# A nanobody against a HicA family toxin: greasy strands ringed by positive charge

The site on this toxin posed a problem of mixed chemistry. Exposed hydrophobic side chains ran across its strands, a loop and a helix, with arginines and a lysine around them. A binder had to cover the greasy surface while accommodating those charges. The target was a type II toxin-antitoxin HicA family toxin from an unclassified Planctomycetota bacterium, possibly one domain of the protein.

Target sequence: MAERVPFGLVLELLESHGWRLQRIVQPYRIFTKGRELPILIPVEDKMVSTVYVDKIERILRTEGESE

Starting nanobody (VHH): QVQLQESGGGLVQAGGSLRLSCAASGGTLSDYVMAWFRQAPGKAREFAAGIWWDVGITDYEDSVKGRFTISRDNAKNTMYLQMNSLKPEDTAVYYCAAEDPGDHPVIILRSSLGYWGKGTQVTVSS

All structures and binding outcomes described here were computed, and none came from an experiment. Residues are numbered sequentially along each chain, not by an antibody scheme.

In the starting model, the nanobody's CDR2 lay on the target's strands, its framework met the target loop from R35 to L37, and CDR3 reached the helix carrying target K55 and I59. A script chose the substitutions, all in the binder. Each variant was built on and compared with the incumbent, the best design up to that point. Substitutions came in pairs, so their separate effects remained uncertain.

## The target's strands and R35 loop

The first variant, I57T with R110P, sharply reduced predicted binding, and the complex could not be modelled with confidence. Binder I57 had rested on target V25, Y28 and L40, a hydrophobic patch where threonine would offer less carbon and a hydroxyl needing a partner. R110P removed a positive charge near target R35, but may also have distorted CDR3.

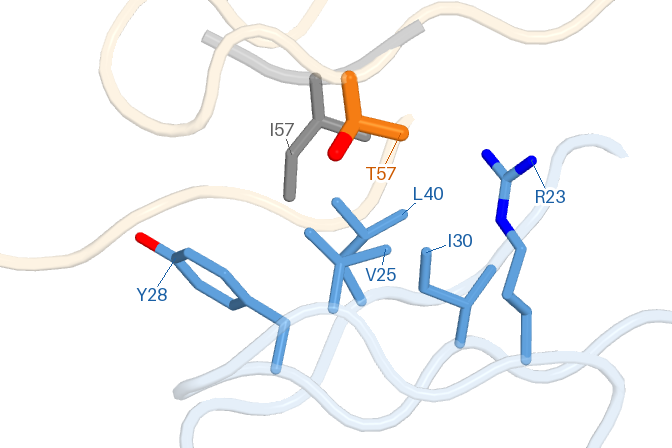
I57T beside target V25, Y28 and L40, with the old side chain gray, the new one orange and target residues blue. In every panel, a dashed line is a polar contact in that particular model; a bond that most other predictions lack is treated as absent in the text.

With R110F and L113F, computed binding went far down and no reliable pose emerged. Binder L113 had touched target L37, and R110 had sat near target R35. Two aromatic rings may have been too bulky beside that loop.

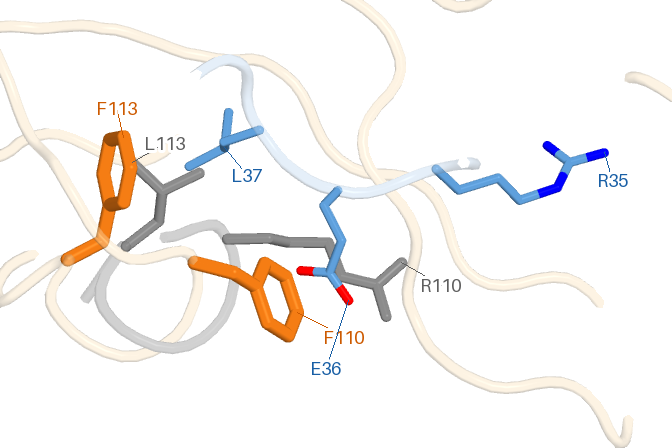
R110F and L113F with target R35, E36 and L37.

D59K with L113F was predicted to be strongly deleterious, leaving the binder's placement uncertain. Binder D59 had formed a salt bridge with target R23, so lysine would put like charges together. The larger ring at 113 could also have disturbed packing on target L37.

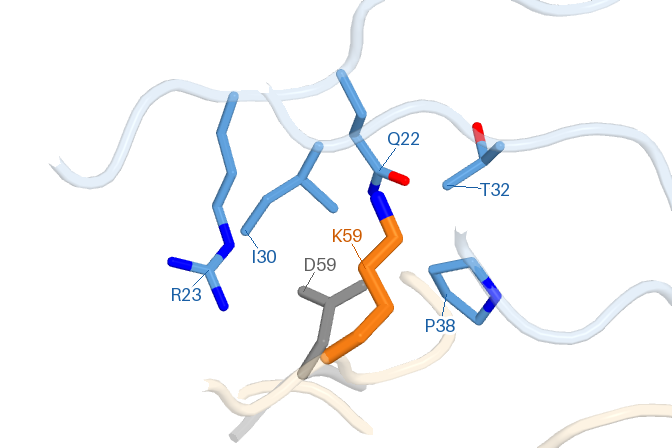
D59K, laid onto the earlier design's pose, with target Q22, R23, I30 and P38.

The pair V33I and I57V had a negative predicted effect and gave no dependable pose. Binder V33, in CDR1, had made no steady contact with the target. Valine at 57 was still hydrophobic, but plausibly too short to span target V25, Y28 and L40.

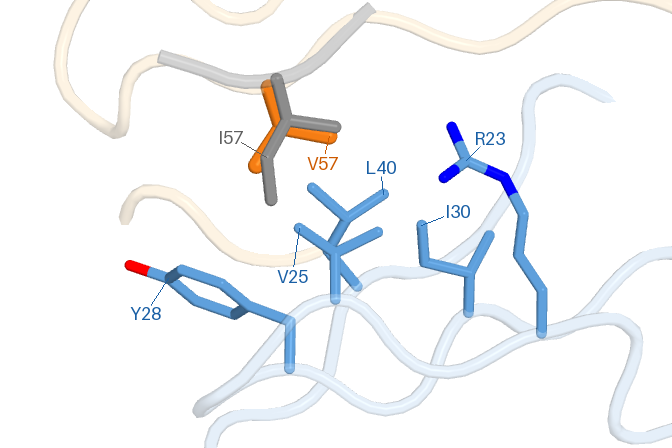
I57V with target V25, Y28 and L40.

Combining I57V with I107Q made computed binding fall steeply, again without a trustworthy model. Binder I107 had lain against target K55, I56 and I59, so glutamine would bring a polar amide to a largely greasy stretch of helix. The bigger loss than in the previous variant hinted that position 107 mattered.

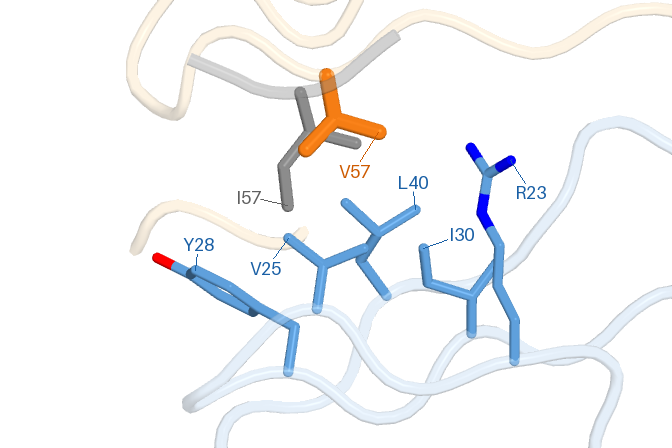
I57V with target R23, V25, Y28, I30 and L40.

A35G and V55I were predicted to destabilize the complex greatly, and the pose was unresolved. Binder A35 had only grazed target L37, while binder V55 had leaned on target Y28. These contacts did little to explain so large a loss, although glycine may have loosened the nanobody's own fold. The starting design remained the incumbent.

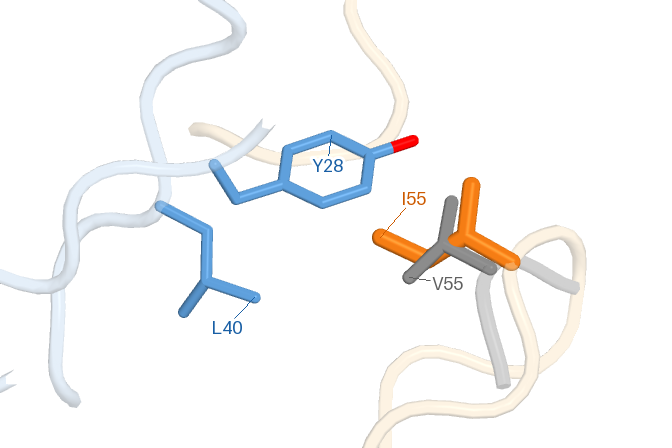
V55I with target Y28 and L40.

## CDR3 beside target L37 and I59

With I108V and L109T, predicted binding was improved, and this variant became the incumbent. Binder V108 still touched target L37, and T109 still touched target I59, so the contacts did not account for the gain. Smaller, beta-branched side chains may have let the loop settle more comfortably.

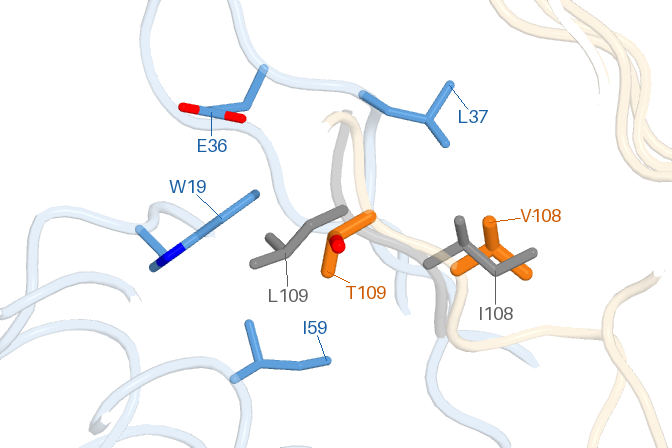
L109T and I108V with target W19, E36, L37 and I59.

R110W with L113F had a strongly negative predicted effect, and no convincing pose was found. In the new incumbent, binder R110 formed a salt bridge with target E36 despite its closeness to target R35. Tryptophan could not keep that pairing. Every variant containing L113F had now lost heavily, which cast suspicion on a ring beside target L37 without isolating it.

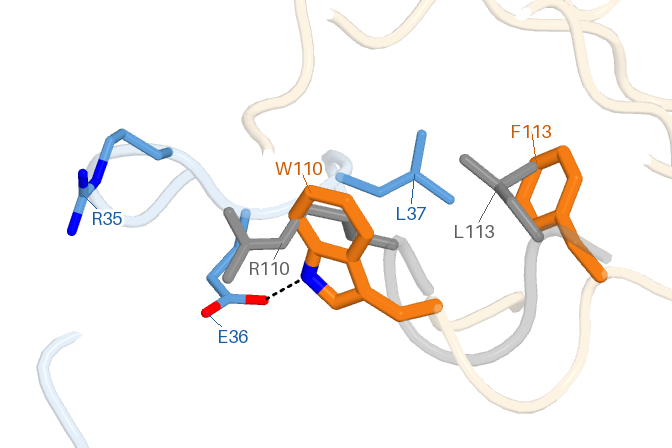
R110W and L113F with target R35, E36 and L37.

Computed binding went down with T109I and R110K. Binder I109 added target I39 to the existing contact with I59, but K110 lost the bridge to target E36 and merely brushed L37. Keeping the positive charge and adding hydrophobic contact were evidently not enough.

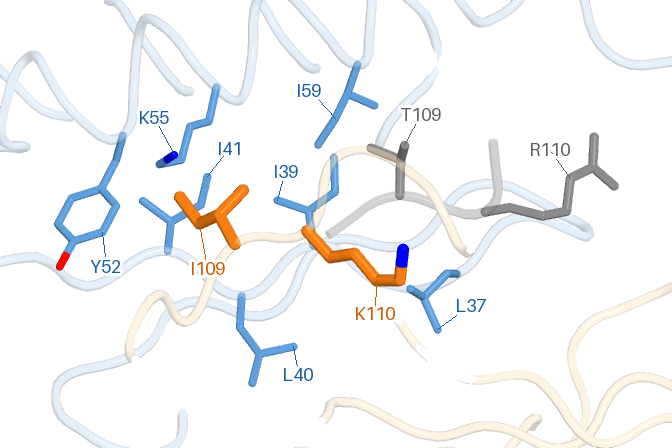
T109I and R110K, the old binder laid onto the new pose, with target L37, I39 and I59.

## The surfaces around target R23 and K55

D59F with P105D was predicted to stabilize the complex, and both were carried forward. Binder F59 gave up the salt bridge with target R23 but spread across target Q22, R23, I30, T32 and P38. A flat ring suits such a surface of hydrophobic groups and the carbon stems of polar side chains. Binder P105 had lacked a steady contact, whereas D105 lay against target K55 and formed a salt bridge with it. Binder H104 lost its contact with target Y52.

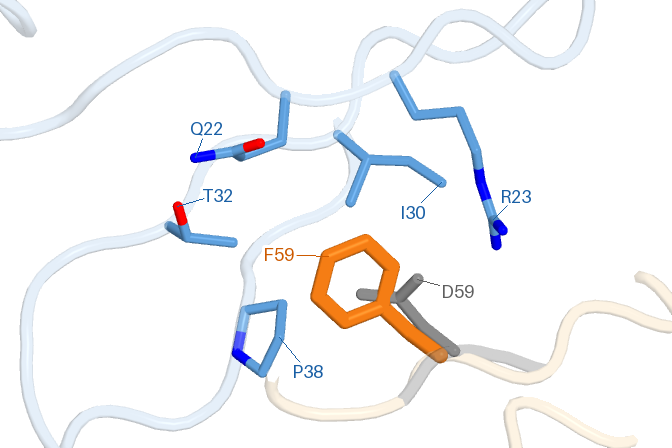
D59F with target Q22, R23, I30, T32 and P38.

The reversion D105P, paired with R110A, reduced predicted binding. The bridge to target K55 disappeared, and binder A110 scarcely reached target L37. Binder H104 gained contacts with target V51 and K55, and V106 gained a backbone hydrogen bond with target L40, but these apparently did not compensate. Nor did removing the like charge near target R35.

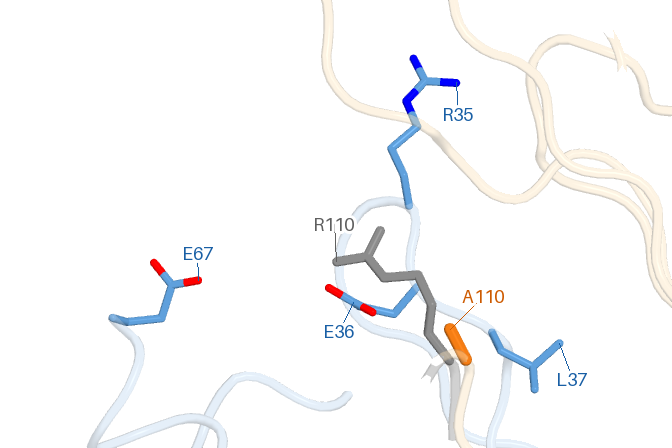
R110A with target R35, E36 and L37.

For I107P with T109R, the predicted effect was severely negative. Binder I107 had been resting on target Y52 and K55, and T109 on target I59, but neither replacement held a steady contact. The pose shifted, and binder F47 lost target E36, T58 lost its backbone hydrogen bond to target R23, and D105 lost its packing on target K55. A long, charged arginine probably suited the surface at target I59 poorly.

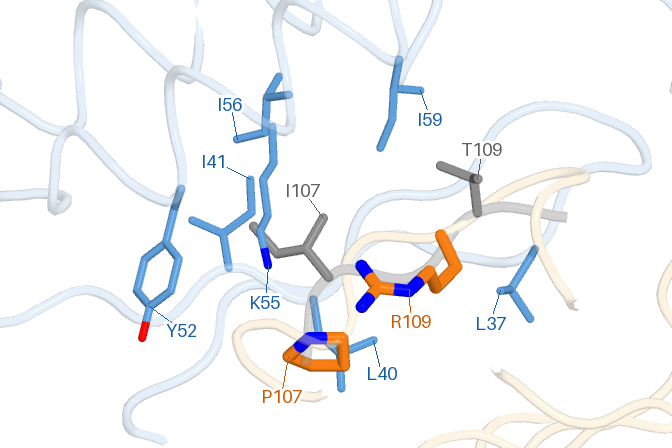
I107P and T109R with target Y52, K55, I56 and I59.

W52V and I107Q together sent computed binding far down, with no credible pose. Binder W52 had covered target L37, P38 and L40, an area that valine could hardly fill. Glutamine at 107 also replaced a hydrophobic contact with target Y52 and K55.

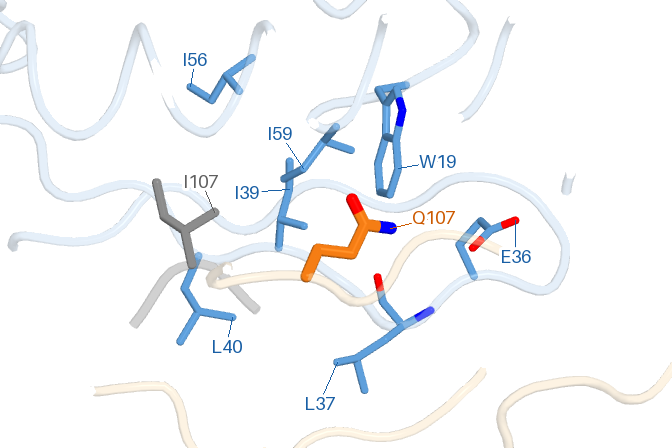
I107Q, laid onto the earlier design's pose, with target L37, I39, I56 and I59.

F59L with I107P was predicted to be highly deleterious. Binder L59 kept target I30 and P38 but no longer reached Q22, R23 or T32, suggesting that the ring's breadth mattered. Binder P107 touched target L37 instead of the helix. The contacts of binder F47 with target E36 and of T58 with target R23 were also lost.

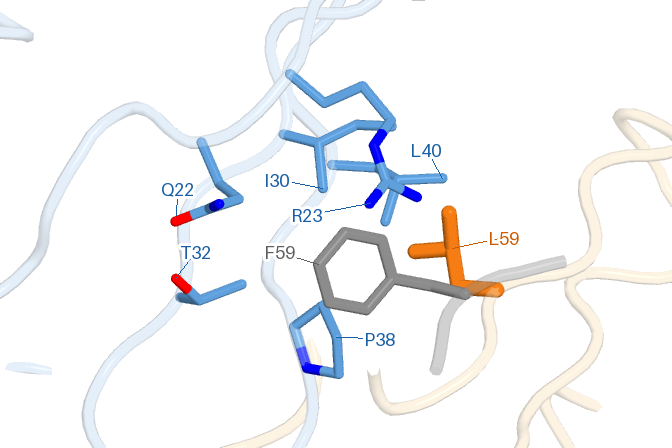
F59L with target Q22, R23, I30, T32 and P38.

## Target Y28, L37 and the helix face

Predicted binding was greatly reduced by V55M and L113R, and the binder could not be placed reliably. Binder V55 had sat on target Y28, where methionine may have been too long. Arginine at 113 would put a charge against hydrophobic target L37.

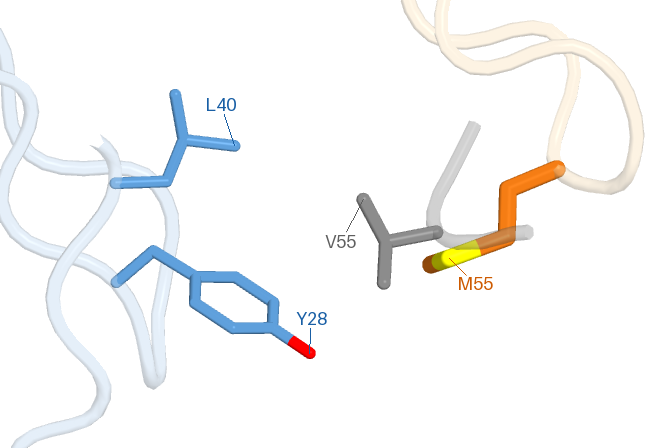
V55M, laid onto the earlier design's pose, with target Y28 and L40.

F59L and V108F were predicted to destabilize the complex markedly. Binder L59 again covered only target I30 and P38, and F108 failed to keep the contact with target L37. The pose moved, costing binder D105 its packing on target K55 and I107 its hold on target Y52 and K55. A ring at 108 may have been too large to fit.

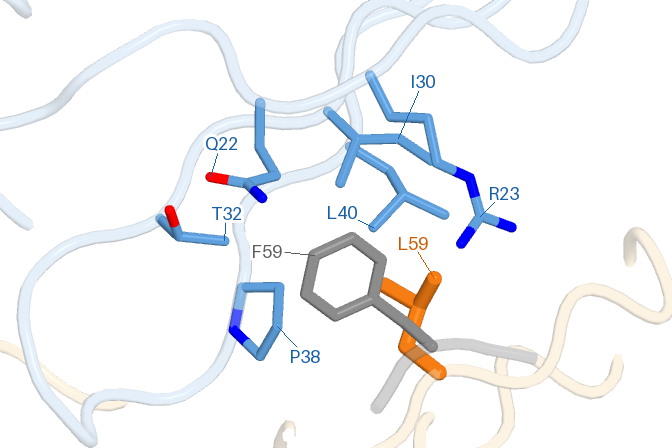
F59L with target Q22, R23, I30, T32 and P38.

D105Q with R110Y lowered computed binding. Neutral Q105 lay on target Y52 instead of pairing with target K55, Y110 only skimmed target E36 and L37, and binder F47 lost target E36. As with the proline reversion, the loss was consistent with a useful negative charge at 105, though R110 had changed both times too.

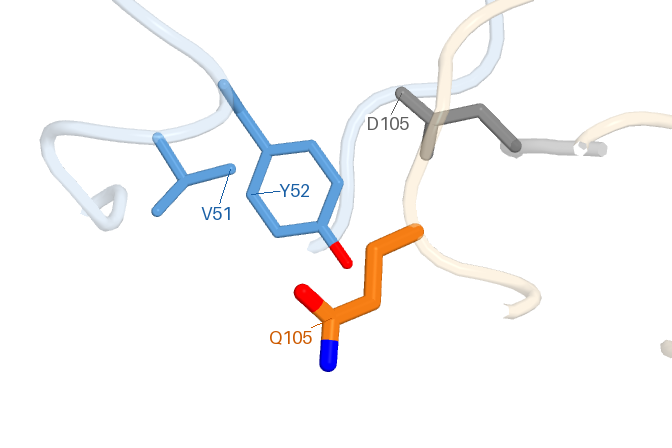
D105Q, the old binder laid onto the new pose, with target V51 and Y52.

V106P with I107P was predicted to be beneficial, and became the incumbent. Binder P106 kept target Y52 while giving up Y28, and P107 added target I39 and I59 to Y52 and K55. Binder R110 no longer sat charge to charge with target R35, and F47 lost target E36. Adjacent prolines may have stiffened CDR3 in a shape that fitted the helix. Since I107P had also appeared in two heavy losses, its value probably depended on the accompanying substitution.

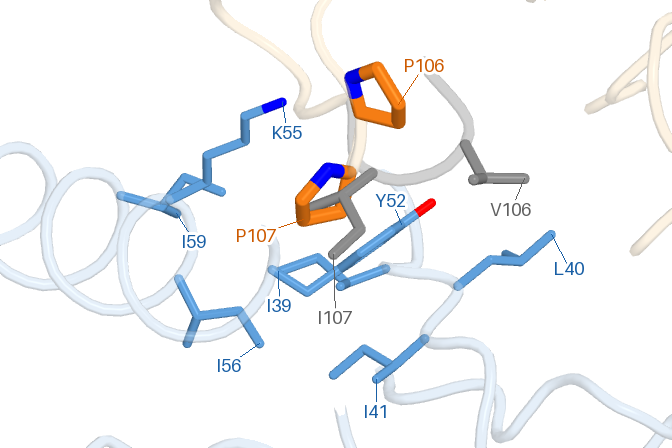
I107P and V106P with target I39, Y52, K55 and I59.

A35T with F59G caused a steep drop in computed binding and left no well-defined pose. Glycine removed the ring that had covered target Q22, R23, I30, T32 and P38. Threonine at binder position 35 added bulk and polarity where alanine had just reached target L37.

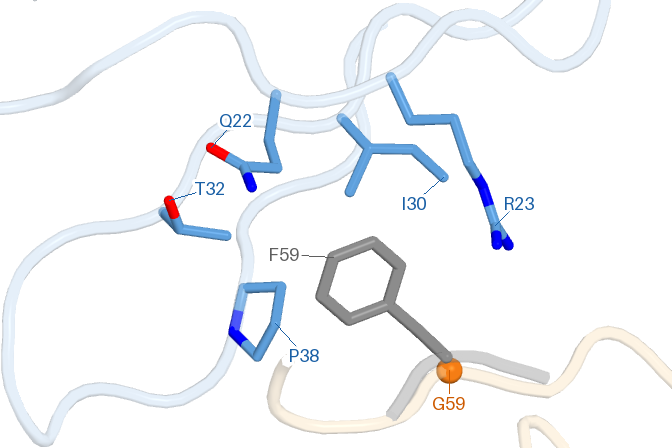
F59G, laid onto the earlier design's pose, with target Q22, R23, I30, T32 and P38.

## What this target wants

The best design carried D59F, P105D, V106P, I107P, I108V and L109T. Its predicted binding was greatly improved over the start, and its interface was modelled with confidence.

Final nanobody: QVQLQESGGGLVQAGGSLRLSCAASGGTLSDYVMAWFRQAPGKAREFAAGIWWDVGITFYEDSVKGRFTISRDNAKNTMYLQMNSLKPEDTAVYYCAAEDPGDHDPPVTRSSLGYWGKGTQVTVSS

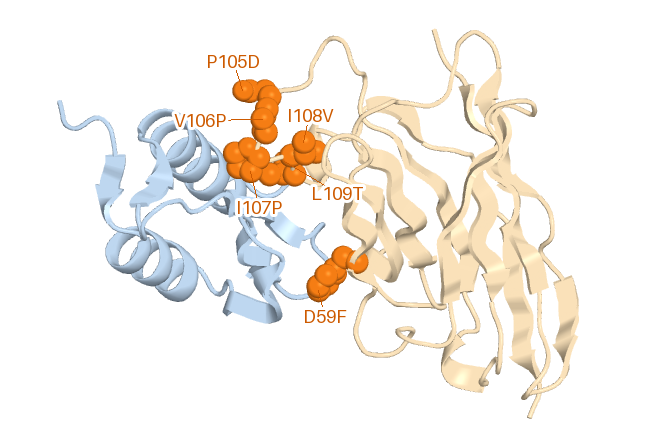
The whole final complex, with the target pale blue, the binder pale orange and side chains that differ from the start as orange spheres.

On the target's strands, the predictions favored broad hydrophobic cover: binder W52 over target L37, P38 and L40, I57 over target V25, Y28 and L40, V55 on target Y28, and F59 across the patch from target R23 to P38. At the helix, they favored an acidic residue at binder 105, which in the final model bridged target K55 and R58. Compact residues followed it, with prolines at 106 and 107, valine at 108, and threonine at 109 against target I39 and I59.

At the target's loop, they favored keeping binder L113 on target L37 and keeping R110, which ended up hydrogen bonded to the backbone of target R35. Framework F47 also held a backbone hydrogen bond with that residue, but was never varied.

The predictions argued against shrinking binder 52, 57 or 59, enlarging 55, 108 or 113, placing glutamine at 107, and putting positive charge at 59, 109 or 113. Each warning rested on paired substitutions, so it applied most firmly to the combinations tried.